Engineer: The target is a DUF2492 family protein: MSSIHGHEVLQMMLASGESFTTEQLISTIEARFGSAARFHTCSAENMTASMLVQFLSERGKFIPHDTGFTTSASKICQH

The starting antibody Fv, numbered sequentially along each chain: VH: QVQLVQSGAEVKKPGASVKVSCKAFGYTFTSHVIHWVRQAPGQGLEWVGWINPRDGRTNYAQKFQGRVTMTRDTSISTAYMELSRLRSDDTAVYYCARLRPPLLALDIWGQGTMVTVSS VL: DIQMTQSPSSVSASVGDRVTIACRASESVSSNLNWYQQRPGKAPQLLIYAASNLQSGVPSRFSGSGSGTDFTLTINSLQPEDFATYYCQQVRYLPFTFGGGTKLEIK

In silico complex, binder last:
Amino acid sequence: MSSIHGHEVLQMMLASGESFTTEQLISTIEARFGSAARFHTCSAENMTASMLVQFLSERGKFIPHDTGFTTSASKICQH
Amino acid sequence: QVQLVQSGAEVKKPGASVKVSCKAFGYTFTSHVIHWVRQAPGQGLEWVGWINPRDGRTNYAQKFQGRVTMTRDTSISTAYMELSRLRSDDTAVYYCARLRPPLLALDIWGQGTMVTVSS
Amino acid sequence: DIQMTQSPSSVSASVGDRVTIACRASESVSSNLNWYQQRPGKAPQLLIYAASNLQSGVPSRFSGSGSGTDFTLTINSLQPEDFATYYCQQVRYLPFTFGGGTKLEIK
Repeated sequence: MSSIHGHEVLQMMLASGESFTTEQLISTIEARFGSAARFHTCSAENMTASMLVQFLSERGKFIPHDTGFTTSASKICQH
Repeated sequence: QVQLVQSGAEVKKPGASVKVSCKAFGYTFTSHVIHWVRQAPGQGLEWVGWINPRDGRTNYAQKFQGRVTMTRDTSISTAYMELSRLRSDDTAVYYCARLRPPLLALDIWGQGTMVTVSS
Repeated sequence: DIQMTQSPSSVSASVGDRVTIACRASESVSSNLNWYQQRPGKAPQLLIYAASNLQSGVPSRFSGSGSGTDFTLTINSLQPEDFATYYCQQVRYLPFTFGGGTKLEIK
């Protein structure tokens, strides 16, 4: 699979139990999926990790928490 | 060296509570989520839940919801798991373990705490 | 909850043998699958993370493979110290769940 759905990133955040800054999340995504990985959602494709994080932020997928953000199961489009 | 050191063995009667401690050494305690896993004698591993020491957030397996409470004291780098209304099938070794991001794995385990519940 | 099924539940083998242990998830966990070794009387130790990555300090005779629902742990050239129980664990969805374990006995 050459492109990774943004759901995978949200699921990773949920499973980790962590709170992320933007920089930390980008680093985590690149470590998990590779720095050359590309991402998509229902409405966007061919995104880098940085572009995906911005996209998800603009779509309200993150919940402010501590000095960063988390996500919740209700923010994931589909199961 | 990085390690998790747990409190000693406990013997309890049915209906009592037990509180197991897990002290972290050699790393920043608040940097990793702590998981609790138990193992009944001769049986496999069963996930109990996790606590994030930075903010105290928890997640418990449904089986333990309402009976387990996980807490921490960041001033002494220690996580706790308390299990109430004990019954004989709660007899197990209870482990704490550190979750390593970003490729999630339990990379450091405590030595285990035997909890025996007997009538 | 995702059920993790390990097979076989036990296996006997000789030093030098190649042993393969299987783990099956009830639904896809992608590559979010870890392997642990537990020697008698000891805490589990991480062997393999993310299906195929060797934890630091683990001998190269251990390897993991698979993705989705079907995973294997392979031990090439079995050694006496490999007498232990092996567990898989999925880490894609909470609650994290373990396989039932595979006890490896040395003949």

Analyst: Every structure and outcome here is computed by a predictive model, and none is measured.

Engineer: The first round puts phenylalanine in place of heavy Arg57, in CDR-H2. What happens?

Analyst: It is predicted to diminish binding. Arginine hydrogen-bonds to the backbone of target Gly17 and rests against target His65, whereas the variant cannot be placed reliably. Phenylalanine's inability to donate that bond may be why. The starting design remains the template, the design we build on.

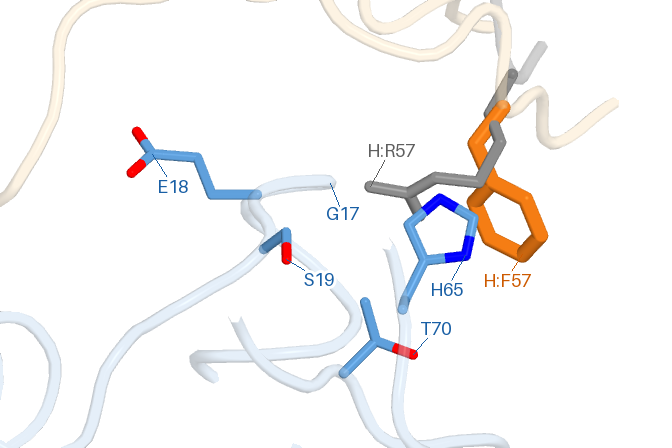
Phenylalanine in place of heavy Arg57, near target Gly17 and His65, with the old side chain gray, the new one orange and target residues blue. Dashes in these pictures mark polar contacts in a single prediction; the discussion ignores those that don't recur across predictions.

Engineer: What about glutamine in place of light Asn32, in CDR-L1?

Analyst: Predicted binding is essentially unchanged. A hydrogen bond to target Arg32 becomes simple packing, while contacts appear elsewhere, including a hydrogen bond from light Tyr93 to target Glu8. These may offset each other, and asparagine stays.

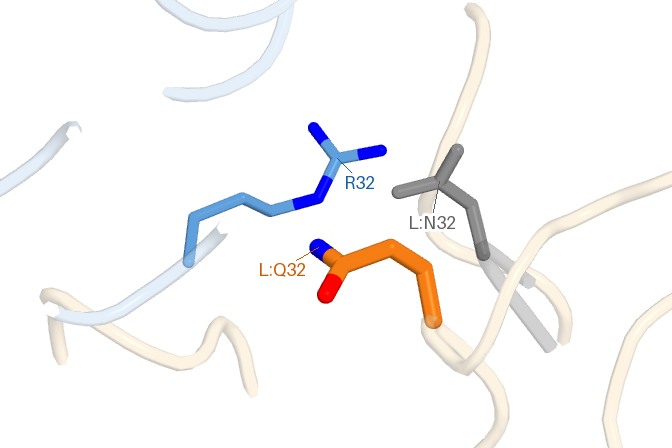
Glutamine in place of light Asn32, beside target Arg32.

Engineer: And phenylalanine in place of heavy Leu104, in CDR-H3?

Analyst: The two are about level by the score. Leucine touches target Ala15 and Ser16, while the ring reaches target Met12, Ser16 and Arg32. Either hydrophobic side chain seems to fit, and the template keeps leucine.

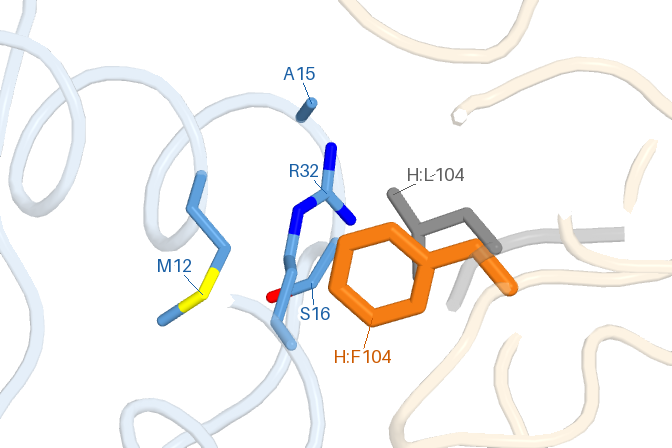
Phenylalanine in place of heavy Leu104, among target Met12, Ala15, Ser16 and Arg32.

Engineer: How does leucine fare in place of heavy Asp55, in CDR-H2?

Analyst: It is inferior by the score and is dropped. Aspartate lies against target His65 and hydrogen-bonds to it; with leucine, the model finds no dependable arrangement. That histidine probably favors a polar partner.

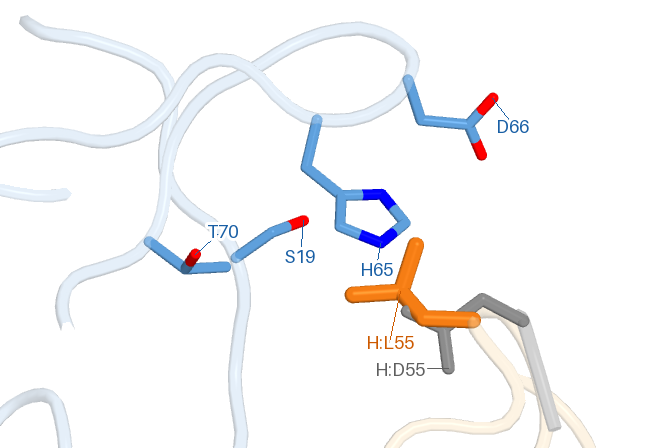
Leucine in place of heavy Asp55, near target His65 and Asp66.

Engineer: This round combines serine in place of heavy Asp55, threonine in place of light Asn53 in CDR-L2, and tryptophan in place of light Phe96 in CDR-L3. The result?

Analyst: Together they are predicted to diminish binding sharply, so none is kept. In the template, heavy Asp55 bonds to target His65, light Phe96 meets target Ala15, and light Asn53 has no consistent contact. The variant's placement is uncertain. Serine may be too short or tryptophan too bulky, but the effects cannot be separated.

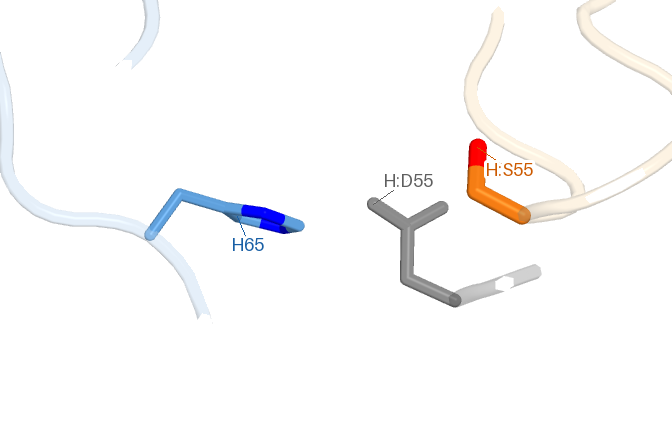
Serine in place of heavy Asp55, with target His65.

Engineer: What does valine do in place of heavy Pro101, in CDR-H3?

Analyst: It is predicted to boost binding greatly. Proline touches only target Glu18, while valine nestles against target Ser16, Glu18 and Phe20. The backbones of heavy Pro102 and Leu103 also gain hydrogen bonds to target Arg32, although some packing elsewhere is lost. Removing proline's constraint plausibly lets the loop settle around a compact, nonpolar side chain. This becomes the template.

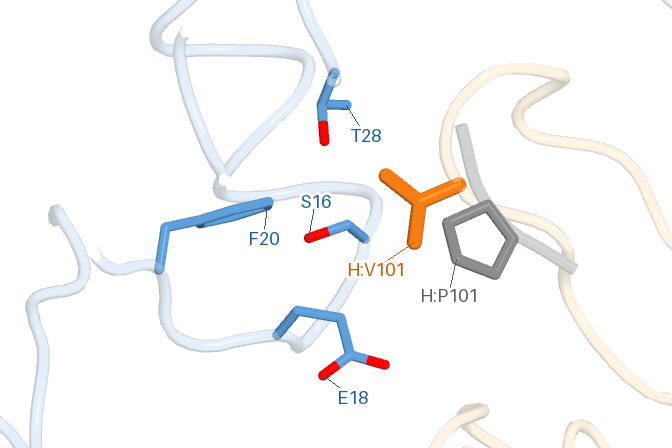
Valine in place of heavy Pro101, near target Ser16, Glu18 and Phe20.

Engineer: Now take leucine in place of heavy Asp55, tryptophan in place of heavy Val101, and isoleucine in place of light Leu94 in CDR-L3.

Analyst: That set is far inferior by the score and is discarded. No trustworthy complex emerges to compare with aspartate's bond to target His65, valine's packing, or light Leu94's faint contact with target Leu14. Leucine at heavy 55 is already unfavorable alone, and tryptophan may add crowding, though this round cannot show that.

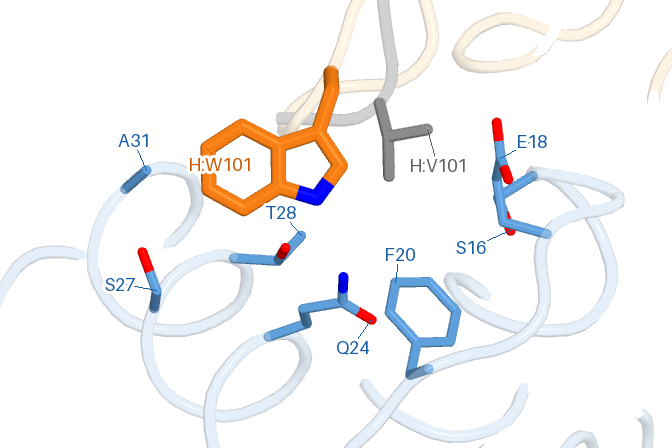
Tryptophan in place of heavy Val101, laid onto the earlier design's pose, near target Ser16, Glu18, Phe20 and Thr28.

Engineer: What about methionine in place of light Phe96?

Analyst: Binding is predicted to diminish. The ring sits against target Ala15, which methionine only grazes. A flat, rigid face likely covers that methyl group better than a flexible chain, so phenylalanine stays.

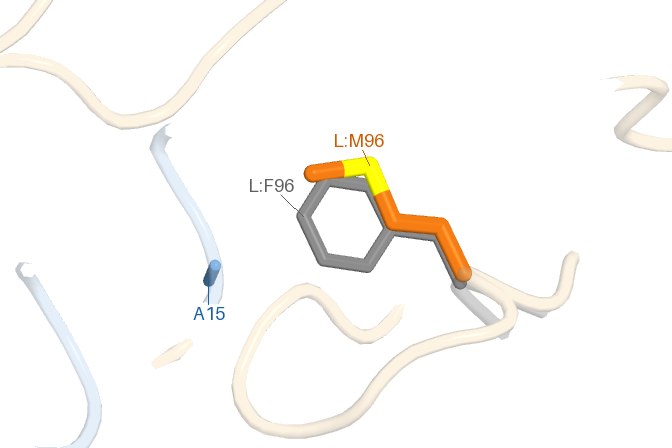
Methionine in place of light Phe96, beside target Ala15.

Engineer: Next come tyrosine in place of heavy Trp50 in CDR-H2, phenylalanine in place of heavy Leu106 in CDR-H3, and tyrosine in place of light Arg92 in CDR-L3.

Analyst: The combination is superior by the score and becomes the template. Light Tyr92 trades a salt bridge with target Glu8 for packing against target Glu8 and Gln11, and light Leu94 regains contact with target Ala15. Heavy Tyr50 covers target Gly17 as tryptophan does, while neither residue at heavy 106 steadily touches the target. No single substitution can take the credit.

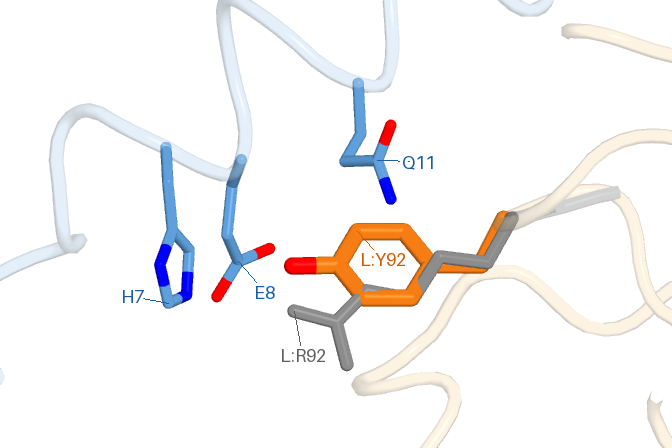
Tyrosine in place of light Arg92, near target His7, Glu8 and Gln11.

Engineer: And asparagine in place of heavy Val101?

Analyst: This is predicted to diminish binding. Valine presses on target Ser16, but asparagine merely brushes target Ser16 and Glu18, and heavy Val33 loses its contact with that glutamate. A polar amide seems a poor stand-in for branched hydrocarbon here. Valine is retained.

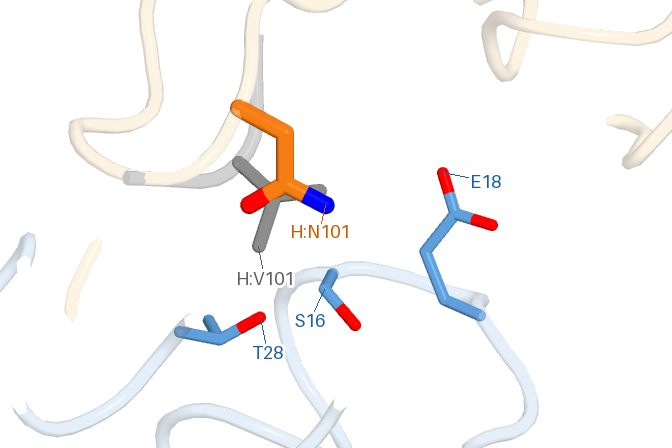
Asparagine in place of heavy Val101, with target Ser16, Glu18 and Thr28.

Engineer: How about arginine in place of heavy His32, in CDR-H1?

Analyst: By the score it is inferior, so histidine stays. Histidine skims target Glu18, while arginine finds no lasting partner. Despite gains elsewhere, heavy Val101 loses its packing with target Ser16, and heavy Pro102 its backbone bond to target Arg32. The longer side chain may unsettle neighboring CDR-H3.

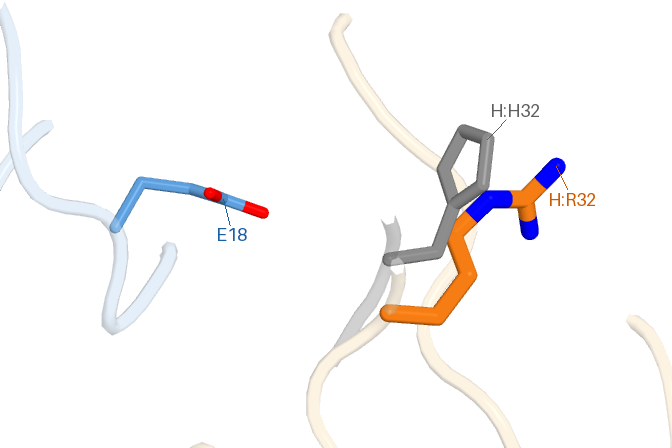
Arginine in place of heavy His32, near target Glu18.

Engineer: What follows from asparagine in place of heavy Arg100, in CDR-H3?

Analyst: It is predicted to boost binding and joins the template. Neither side chain holds a steady contact with the target, so the contacts do not explain the gain.

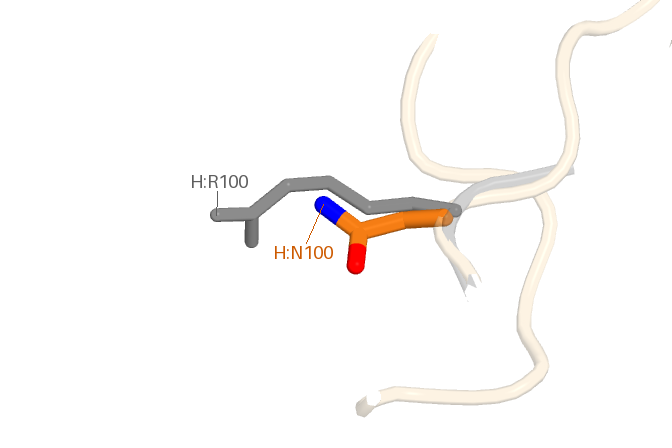
Asparagine in place of heavy Arg100, with no target residue close enough to draw.

Engineer: And aspartate in place of heavy Tyr50?

Analyst: That is inferior by the score. Tyrosine lies over target Gly17, while aspartate has no stable contact, and heavy Arg57 loses a hydrogen bond to target His65. Glycine leaves its backbone exposed, which probably suits a broad ring better than a short, charged group. Tyrosine remains.

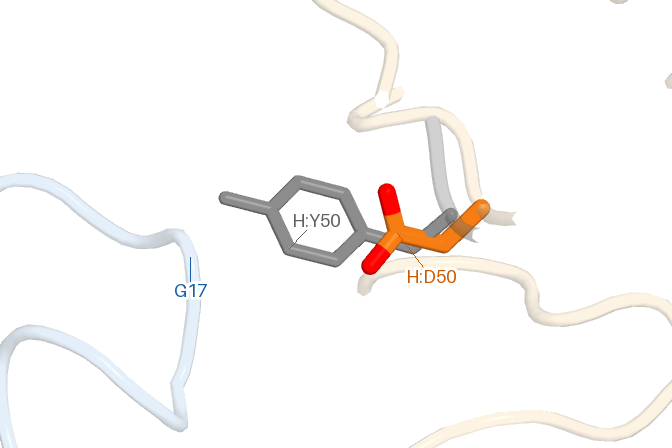
Aspartate in place of heavy Tyr50, with target Gly17.

Engineer: Consider asparagine in place of heavy Tyr50, tyrosine in place of light Ser30 in CDR-L1, and arginine in place of light Tyr92.

Analyst: These are predicted to diminish binding, leaving the template as it is. Heavy 50 again loses target Gly17. Light 30 exchanges a hydrogen bond to target Glu8 for packing, and light Arg92 touches target Gln11 without recovering its salt bridge. The missing ring at heavy 50 echoes the previous round, but any of the substitutions could contribute.

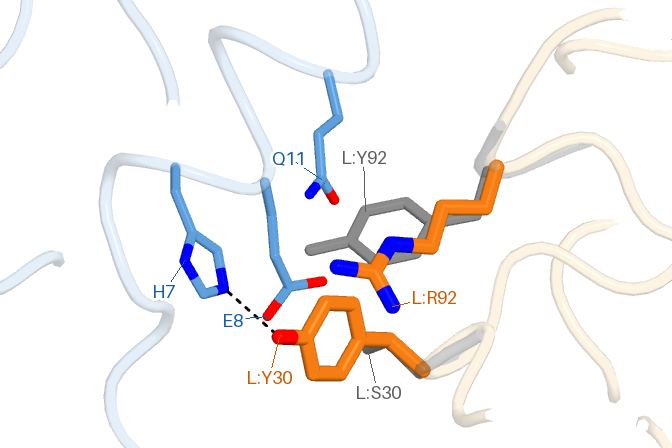
Arginine in place of light Tyr92 and tyrosine in place of light Ser30, near target His7, Glu8 and Gln11.

Engineer: What about histidine in place of heavy Val101?

Analyst: It is far inferior by the score. Histidine keeps contact with target Glu18 and adds packing and a hydrogen bond to target Thr28, but gives up target Ser16. As with asparagine, losing the snug nonpolar fit at that serine appears costly. Valine stays.

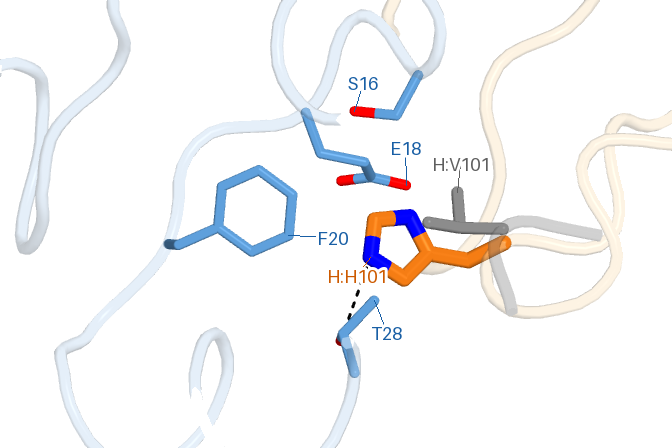
Histidine in place of heavy Val101, among target Ser16, Glu18, Phe20 and Thr28.

Engineer: And aspartate in place of heavy Leu99, in CDR-H3?

Analyst: Binding is predicted to diminish steeply, so leucine is kept. It fits against target Ser16, whereas aspartate hardly reaches target Ala15 and Ser16. Burying a charge without a partner probably adds to the cost of the lost packing.

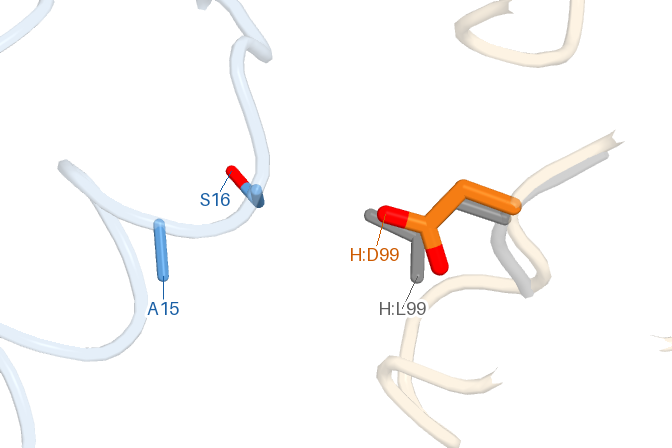
Aspartate in place of heavy Leu99, near target Ala15 and Ser16.

Engineer: What of histidine in place of heavy Asn52 in CDR-H2, serine in place of heavy Leu103 in CDR-H3, and arginine in place of light Ser30?

Analyst: The variant roughly ties by the score and is not adopted. Heavy 52 shifts its hydrogen bond from the backbone of target Gly17 to target Glu18, and light 30 leans on target Glu8 instead of bonding to it. Heavy 103 keeps its bond to target Arg32, plausibly because that uses the binder's backbone.

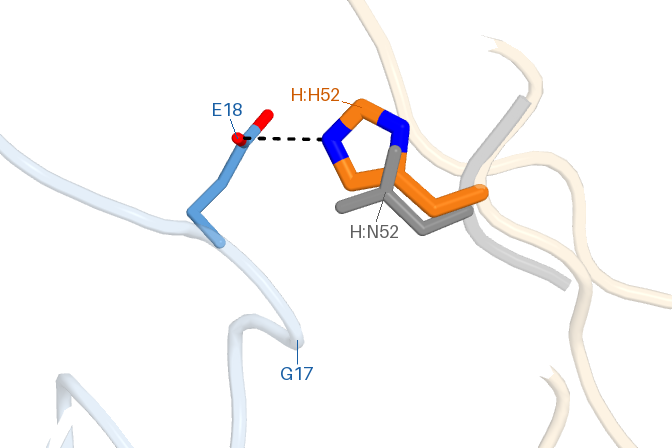
Histidine in place of heavy Asn52, beside target Gly17 and Glu18.

Engineer: Which design is best overall?

Analyst: The template carrying heavy Tyr50, Asn100, Val101 and Phe106, with light Tyr92. It is far superior to the start by the score, and its interface is confidently modelled.

Its sequence: VH: QVQLVQSGAEVKKPGASVKVSCKAFGYTFTSHVIHWVRQAPGQGLEWVGYINPRDGRTNYAQKFQGRVTMTRDTSISTAYMELSRLRSDDTAVYYCARLNVPLLAFDIWGQGTMVTVSS VL: DIQMTQSPSSVSASVGDRVTIACRASESVSSNLNWYQQRPGKAPQLLIYAASNLQSGVPSRFSGSGSGTDFTLTINSLQPEDFATYYCQQVYYLPFTFGGGTKLEIK

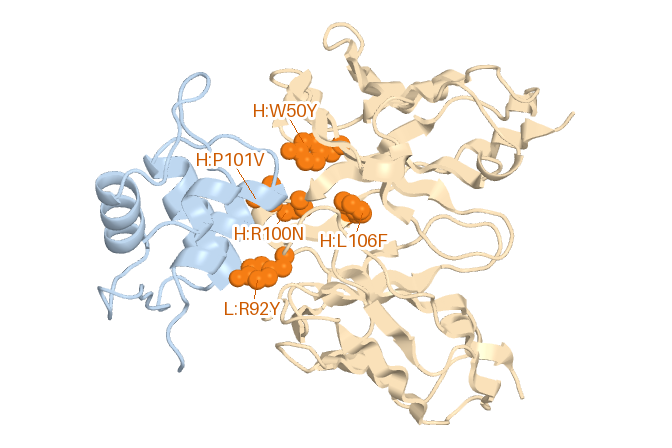
The whole final complex, with the target pale blue, the binder pale orange and side chains that differ from the start as orange spheres.

Engineer: So what does this target want from a binder?

Analyst: The predictions favor close, largely nonpolar cover over target Ala15 through Glu18. That means a compact, branched side chain at heavy 101, leucine at heavy 99, and aromatic rings at heavy 50 and light 96. Around that patch they favor hydrogen bonds: heavy Asp55 and Arg57 with target His65, and the CDR-H3 backbone with target Arg32. Light Tyr92 against target Glu8 and Gln11 belongs to a favorable combination, and asparagine is preferred to arginine at heavy 100 without a steady contact. Light 32 and heavy 104 tolerate related side chains.

The predictions argue against proline or polar residues at heavy 101, aspartate at heavy 50 or 99, hydrophobic replacements at heavy 55 or 57, arginine at heavy 32, and methionine at light 96. They also warn against giving up the central packing for a new hydrogen bond.